# A nanobody against a Hyphomicrobiales DUF6894 protein

The target was a DUF6894 domain-containing protein from Hyphomicrobiales, possibly a single domain of a longer chain. Its site consisted of exposed strands and their neighbouring loops, with a helix along one side. All structures and binding outcomes described here were computed, and none was measured.

Target sequence: MGIHYFHCTDGHSLVVDRRGRVARSKRQVEGVATLVAADLMRSAPPTVEWDGWVVSVQDRKGYLVEVVPFPAGRA

Starting nanobody sequence: QVQLVETGGGLVQPGGSLKLSCAASGSISSFQYVGWYRQAPGKQRELVATMLSEDLILSEDSVKGRFTISRDNAKNTVYLQMNSLKPEDTAVYYCNAWKRSGGWTRYWGQGTQVTVSS

The predicted pose of the binder on its target:
């Protein structure tokens, strides 16, 4: 239970989440991560390749909690 | 259809080592991401390490430098080498994999117990 940060990365690029969102369960973490990824994909140029991108979910102290892959294709 | 089975757990003294294995019934080369999670009594399951590619591994800070994830596609197996074990590492360890097939499907093993105690 608490605030989580949903950073997006392919290992070379990093999109930092400075705001964070509260998540109270593993299912909520996965759901929010999917939404964060979809929002980034929607806001980016259509030429961006999202293969290999994941959401790296960290807790308030910066510990890695979960890794969630970006949605397949144009969601 | 696809099953993941962990082995290699057991009782070990602090400072000791264990190597966990996760055998897949299907080809592990078909999984995009493979990893290990653990769950201590009374705690939520937490990520230990995940391999995003041969060159990119993400791991939890408390295990960095002590635990190493690897995969052997020829043996159809994912490994977790655990060194310098501490009582805090006591947990059930779960193998995990993500497969992309139209969407993402997540697979879990049944778990193997690791106990670090004098």
């Amino acid at each position: 239970m608490g605030i989580h940060y949903f950073h997006c990365t392919d290992g070379h690029s990093l999109v930092v989440d400075r705001r964070g969102r509260v998540a109270r369960s593993k299912r909520q973490v996965e759901g929010v991560a999917t939404l964060v990824a979809a929002d980034l994909m929607r806001s980016a140029p259509p030429t961006v390749e999202w293969d290999g991108w994941v959401v790296s979910v960290q807790d308030r102290k910066g510990y890695l909690v979960e890794v969630v892959p970006f949605p397949a294709g144009r969601a | 259809q696809v099953q993941l089975v962990e082995t290699g757990g057991g009782l070990v003294q602090p400072g000791g080592s264990l190597k966990l294995s996760c055998a897949a019934s299907g080809s592990i080369s078909s999984f995009q991401y493979v990893g290990w999670y653990r769950q201590a009594p009374g705690k939520q399951r937490e990520l230990v390490a995940t391999m995003l590619s041969e060159d990119l591994i993400l791991s939890e800070d408390s295990v960095k430098g002590r635990f190493t994830i690897s995969r052997d596609n020829a043996k159809n197996t994912v490994y977790l080498q655990m060194n310098s074990l501490k009582p805090e590492d006591t947990a059930v360890y779960y193998c995990n994999a993500w497969k992309r097939s139209g969407g993402w499907t997540r697979y879990w093993g049944q778990g193997t117990q690791v106990t670090v105690s004098s």

Numbering is sequential along each chain and follows no antibody scheme. In the starting model, the binder's Tyr33, Trp98 and Trp104 gathered around target Pro69, while its framework residues Tyr37 and Leu47 met target Glu66. Each step altered the best design so far, called the reference, and was compared with it.

## CDR3 and the flank of CDR2

Step 1 combined W98Y, G103E and R106I, which rendered the binder less sticky toward the target in the prediction. Binder Trp98 had rested on target Pro69, Arg106 had formed salt bridges with target Glu30 and Glu66, and Gly103 had no stable partner. The variant could not be placed reliably. Losing a positive charge while adding a negative one may have suited this acidic patch poorly, but the three effects could not be separated.

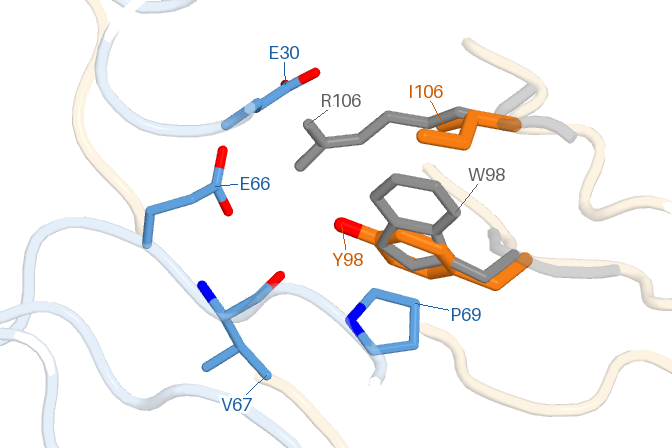
W98Y and R106I overlaid on the earlier pose near target Glu30, Glu66, Val67 and Pro69, with old side chains gray, new ones orange and target residues blue. Each close-up shows one of several predicted models, with close polar atoms joined by dashes; the description keeps to bonds found in a majority of the models.

In step 2, S59T was predicted to disfavor binding. Binder Ser59, in CDR2, had only grazed target Leu64, yet adding a methyl group left the binding geometry uncertain. So faint a contact did not explain the loss.

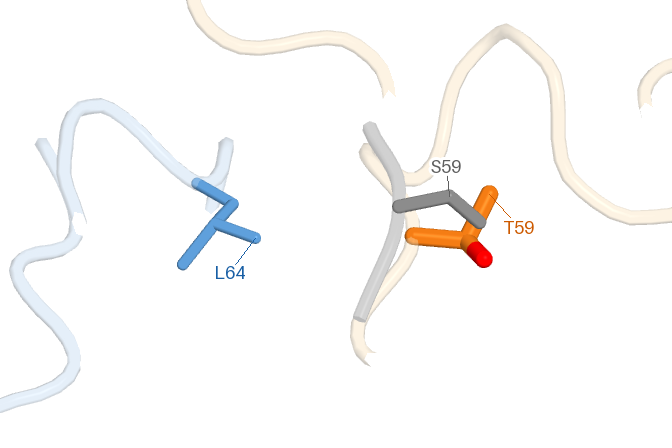
S59T beside target Leu64.

With L58W installed in step 3, the nanobody was expected to be an inferior binder. Its Leu58 had lightly brushed target Ser56, Leu64 and Val67, and the tryptophan variant found no dependable placement. The broad indole ring may have been too large for the space beside these strands.

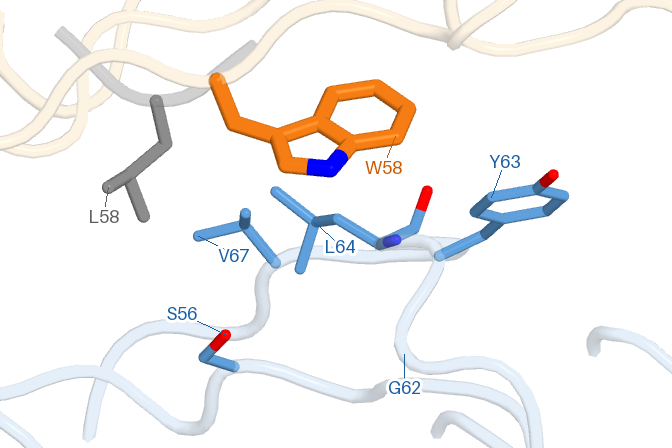
L58W among target Ser56, Tyr63, Leu64 and Val67.

Step 4 assessed G103K, and the modelled binder underperformed the reference. Gly103 had held no lasting contact with the target, and the lysine variant's position was unresolved. Glycine permits backbone angles that other residues resist, so CDR3 may have needed it for shape.

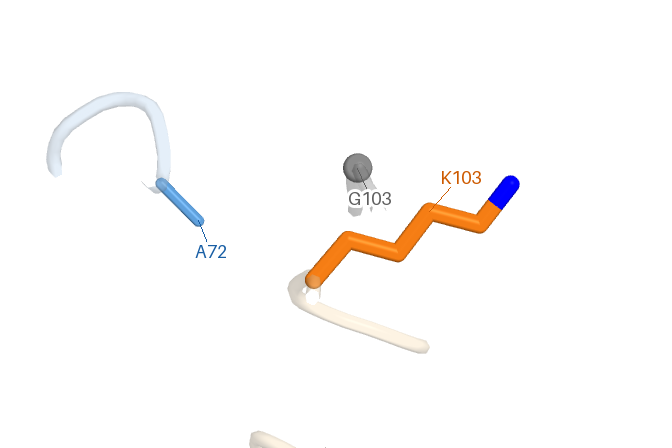
G103K near target Ala72.

For the R100I variant of step 5, predicted binding strength shrank. Binder Arg100 had paired with target Asp51 and lain against Ala72. Isoleucine cannot form that salt bridge, which plausibly explained why no convincing complex emerged.

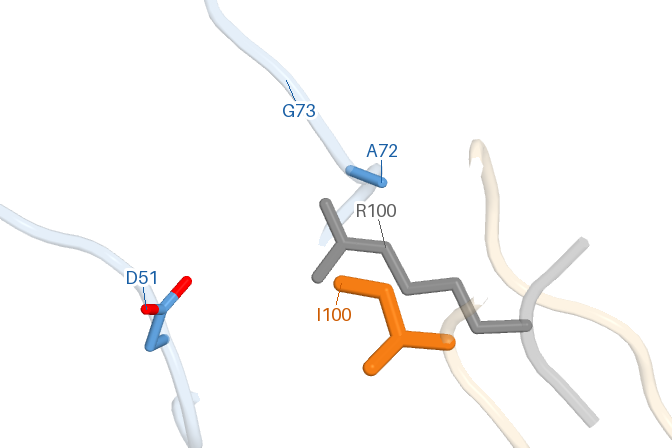
R100I near target Asp51, Ala72 and Gly73.

## The surface facing target Val67

In step 6, T50Y made the modelled binder much stickier toward the target. Binder Thr50, in CDR2, had touched target Val67, and tyrosine kept the same partner. The ring probably covered that exposed hydrophobic side chain more fully than the short threonine could. The variant became the reference.

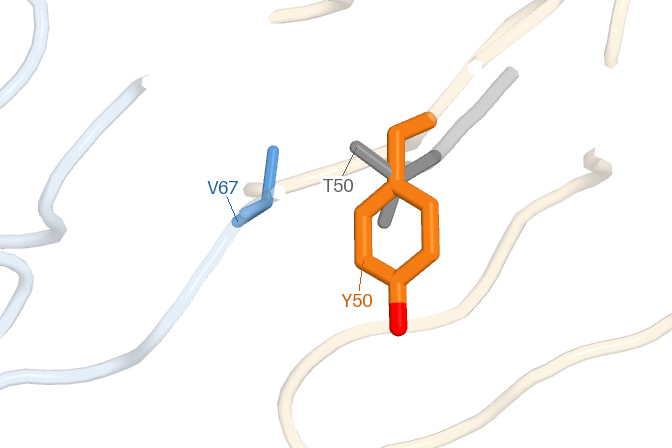
T50Y against target Val67.

Applied to this reference in step 7, Y50S strongly disfavored binding in the calculation. Where the binder's tyrosine had pressed against target Val67, serine hardly reached it. Both residues carry a hydroxyl, so the ring's nonpolar surface was the likelier source of the advantage. Tyr50 stayed.

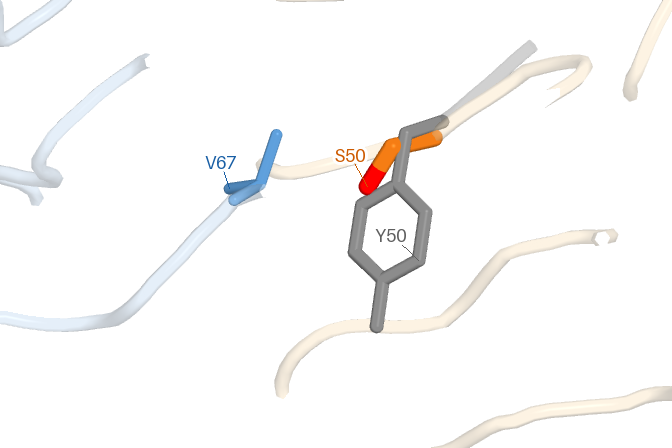
Y50S opposite target Val67.

## CDR3 and the strand beside it

With R106G in step 8, the nanobody was predicted to be a far poorer binder. Glycine removed the side chain that had bridged target Glu30 and Glu66, and no reliable arrangement remained. Made alone, this change suggested that the two carboxylates needed a positive partner, although extra loop flexibility could also have contributed.

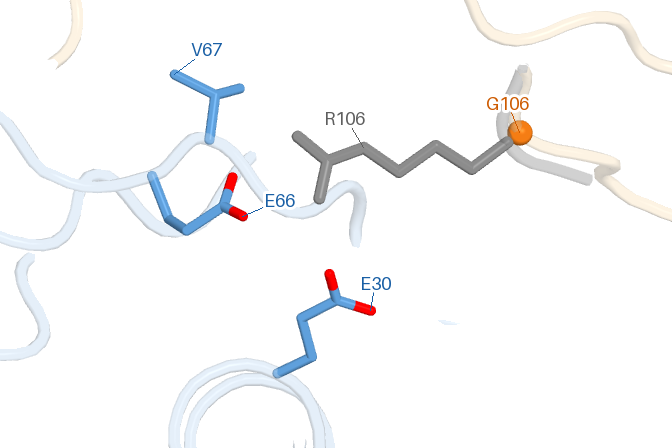
R106G overlaid on the earlier pose near target Glu30, Glu66 and Val67.

Step 9 tested Y50W, R100L and W104V together, and the variant fell far short of the reference in the prediction. It enlarged the binder's ring over target Val67 and removed the charge facing Asp51. It also replaced the indole that had covered target Pro69 and hydrogen-bonded to the Phe70 backbone, a bond valine's side chain cannot make. The complex was poorly defined, and no single change could be blamed.

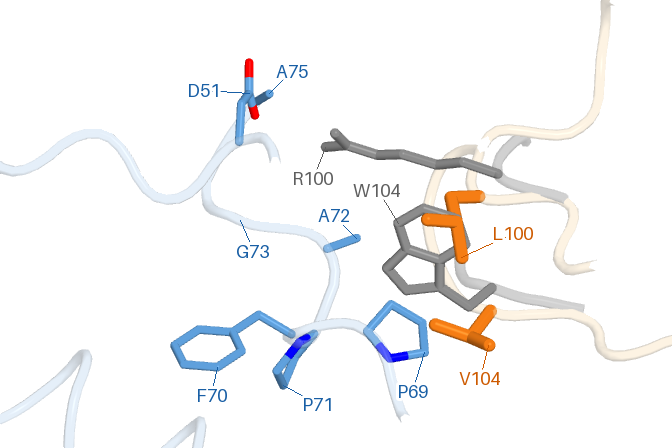
W104V and R100L overlaid on the earlier pose near target Asp51, Pro69, Phe70 and Ala72.

For W98V in step 10, computed binding strength dropped sharply. In the reference, binder Trp98 both lay against target Pro69 and hydrogen-bonded to the Val67 backbone. Valine offers neither a broad face nor a side-chain donor, a likely reason why the variant had no trustworthy placement.

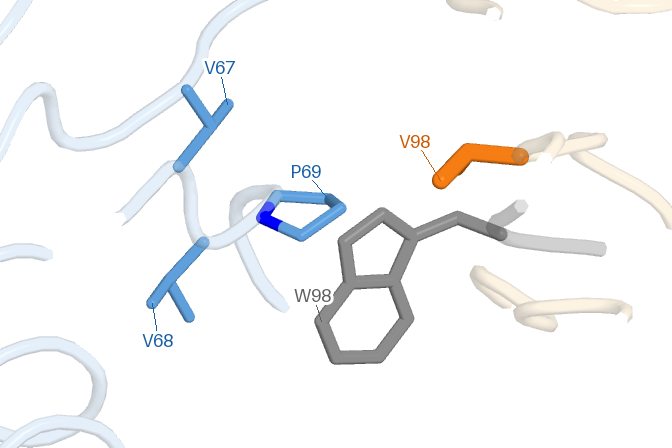
W98V beside target Val67, Val68 and Pro69.

In step 11, R100N left the binder far less sticky in the model. The salt bridge to target Asp51 was no longer possible, and the binding mode became uncertain. Polar asparagine had now failed like nonpolar isoleucine, suggesting that this position needed arginine's charge, its reach or both.

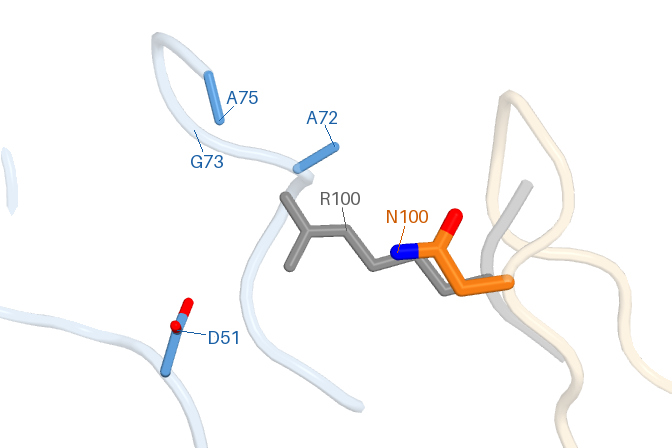
R100N overlaid on the earlier pose near target Asp51, Ala72 and Gly73.

L58F, in step 12, was predicted to disfavor binding heavily. Binder Leu58 had only skimmed target Ser56 and Val67, and the phenylalanine variant could not be positioned with confidence. As with tryptophan, a rigid ring seemed not to fit where leucine did.

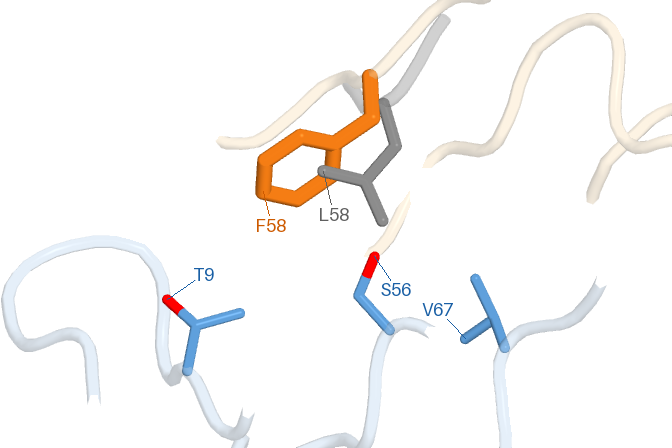
L58F overlaid on the earlier pose near target Thr9, Ser56 and Val67.

## CDR1, CDR2 and the target's loops

With F31I, Q32K and V34M installed in step 13, the nanobody was expected to be a superior binder. None of these CDR1 positions had made a persistent contact. Afterwards Lys32 formed a salt bridge with target Asp51, while Ile31 and Met34 still had no steady partner. Binder Leu56 also gained contact with target Asp10, and Leu58 with Val67. The new charge pair was a plausible cause but was never tested alone. All three changes entered the reference.

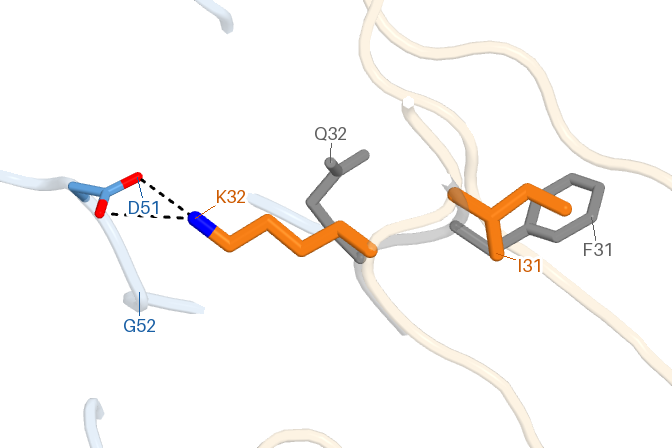
Q32K and F31I near target Asp51 and Gly52.

Step 14 assessed L56F, and the modelled binder outperformed the reference. Binder Leu56 had rested on target Asp10 and Gly11, and phenylalanine extended the contact to Thr9 and Val54. A flat ring can lie close to the backbone at a glycine, which may have helped here. Phe56 was carried forward.

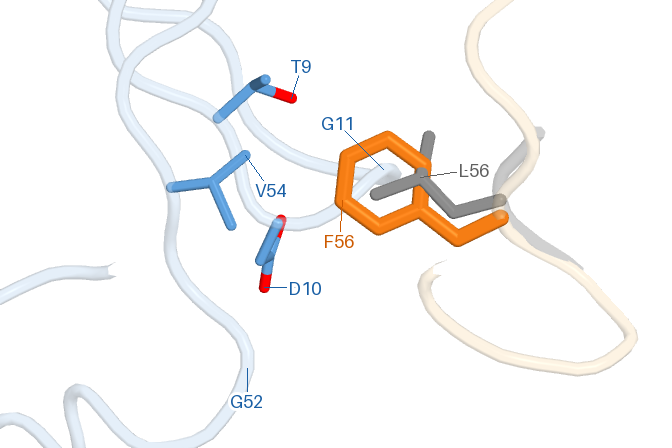
L56F against target Thr9, Asp10, Gly11 and Val54.

For step 15's combination of Y33F, F56L and G102R, predicted binding strength fell steeply. Binder Phe33 kept target Pro69 and added Val54, Leu56 retreated to Asp10 and Gly11, and Arg102 only grazed Ala72, as glycine had. Binder Leu52 and Leu58 both lost target Val67. Undoing the previous gain probably cost something, but the lost hydroxyl or the replaced glycine might also have mattered.

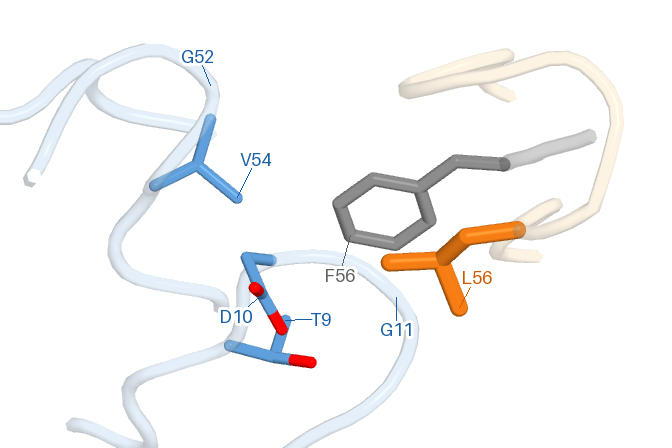
F56L near target Thr9, Asp10, Gly11 and Val54.

## CDR2 and CDR3 around the target's strands

In step 16, L58Y, R100K and R106N together made the binder much less sticky in the prediction. Binder Leu58 had contacted target Val67, Arg100 had paired with Asp51, and Arg106 had bound Glu30, Glu66 and the Val67 backbone. No credible complex formed in the model. A ring at position 58 and removal of Arg106 had each been harmful alone, so this step could not show whether lysine would serve at position 100.

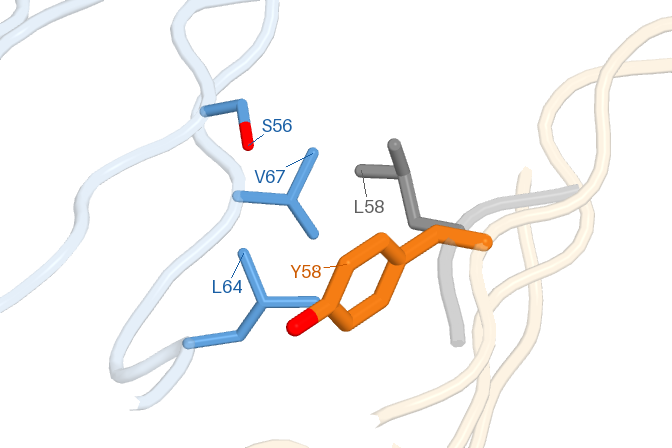
L58Y overlaid on the earlier pose near target Ser56, Leu64 and Val67.

Applied together in step 17, Y50I, S59T and G102A disfavored binding in the model. Binder Ile50 still met target Val67, while Thr59 and Ala102 kept their predecessors' faint contacts with Leu64 and Ala72. However, binder Trp98 and Arg106 both lost their hydrogen bonds to the Val67 backbone, hinting at a shift in seating. S59T had already hurt alone, so isoleucine's share remained unclear.

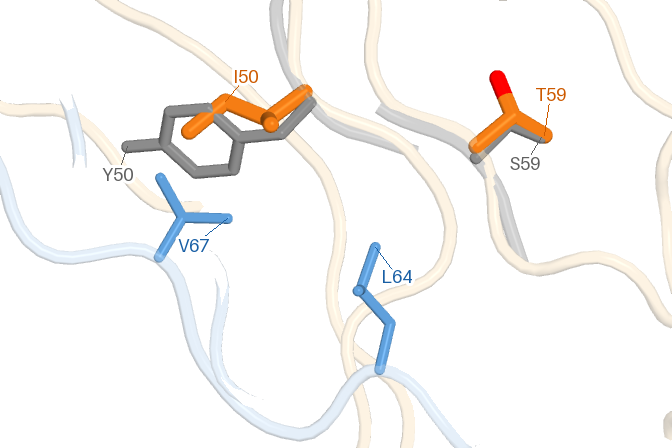
Y50I and S59T near target Val67 and Leu64.

With F56A in step 18, the nanobody was predicted to be a roughly equivalent binder. Alanine gave up the ring's contacts with target Thr9, Asp10, Gly11 and Val54 and touched His12 instead. Binder Leu52 and Leu58 lost target Val67, but Tyr33 gained contact with Gly52 and Val54, including a hydrogen bond to the Gly52 backbone. That rearrangement may have compensated, so ring size alone could not explain the earlier gain over leucine. The reference kept Phe56.

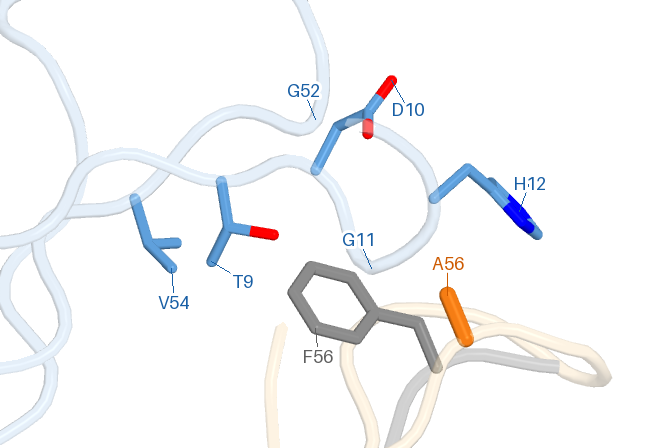
F56A near target Thr9, Asp10, Gly11, His12 and Val54.

Step 19 assessed L58I, and the modelled binder performed like the reference. Isoleucine kept leucine's contact with target Val67 and added Leu64, while binder Tyr50 lost its contact with Val67. A similarly sized aliphatic residue apparently fitted where rings had not, trading one contact for another. Leu58 was retained.

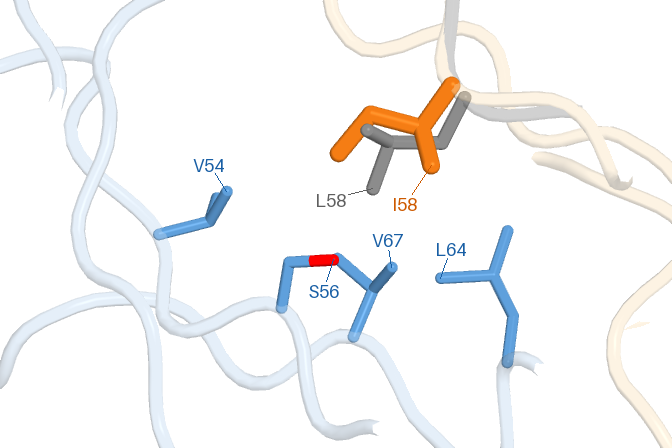
L58I among target Val54, Ser56, Leu64 and Val67.

## What the target asked of a binder

The best design came from step 14 and carried F31I, Q32K, V34M, T50Y and L56F. It was predicted to bind far better than the starting nanobody, with a confidently modelled interface.

Final sequence: QVQLVETGGGLVQPGGSLKLSCAASGSISSIKYMGWYRQAPGKQRELVAYMLSEDFILSEDSVKGRFTISRDNAKNTVYLQMNSLKPEDTAVYYCNAWKRSGGWTRYWGQGTQVTVSS

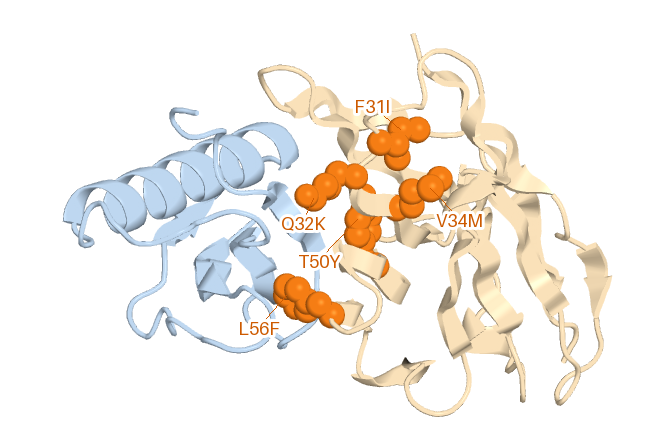
The final complex, with the target pale blue, the binder pale orange and side chains that differ from the start shown as orange spheres.

The predictions favored nonpolar cover for target Val67 and Pro69. Around Val67, that meant tyrosine at binder position 50, supported by Leu52 and by leucine or isoleucine at 58. Around Pro69, it meant Tyr33, Trp98 and Trp104, with both tryptophans also hydrogen-bonding to the target's backbone, though only Trp98 was tested alone. Framework Tyr37, Leu47 and Glu60 held the target's stretch from Tyr63 to Val67 and were never varied.

They also favored long, positive side chains facing the target's acids: binder Arg106 for Glu30 and Glu66, and Arg100 for Asp51, joined by Lys32 as part of the CDR1 trio. Binder position 56 was more permissive, with phenylalanine preferred to leucine but matched by alanine.

The models argued against neutral replacements for either arginine, serine at 50, valine at 98 and aromatic rings at 58. They also favored leaving binder Ser59 and Gly103 alone, since changes there weakened predicted binding even though those residues made little or no contact with the target.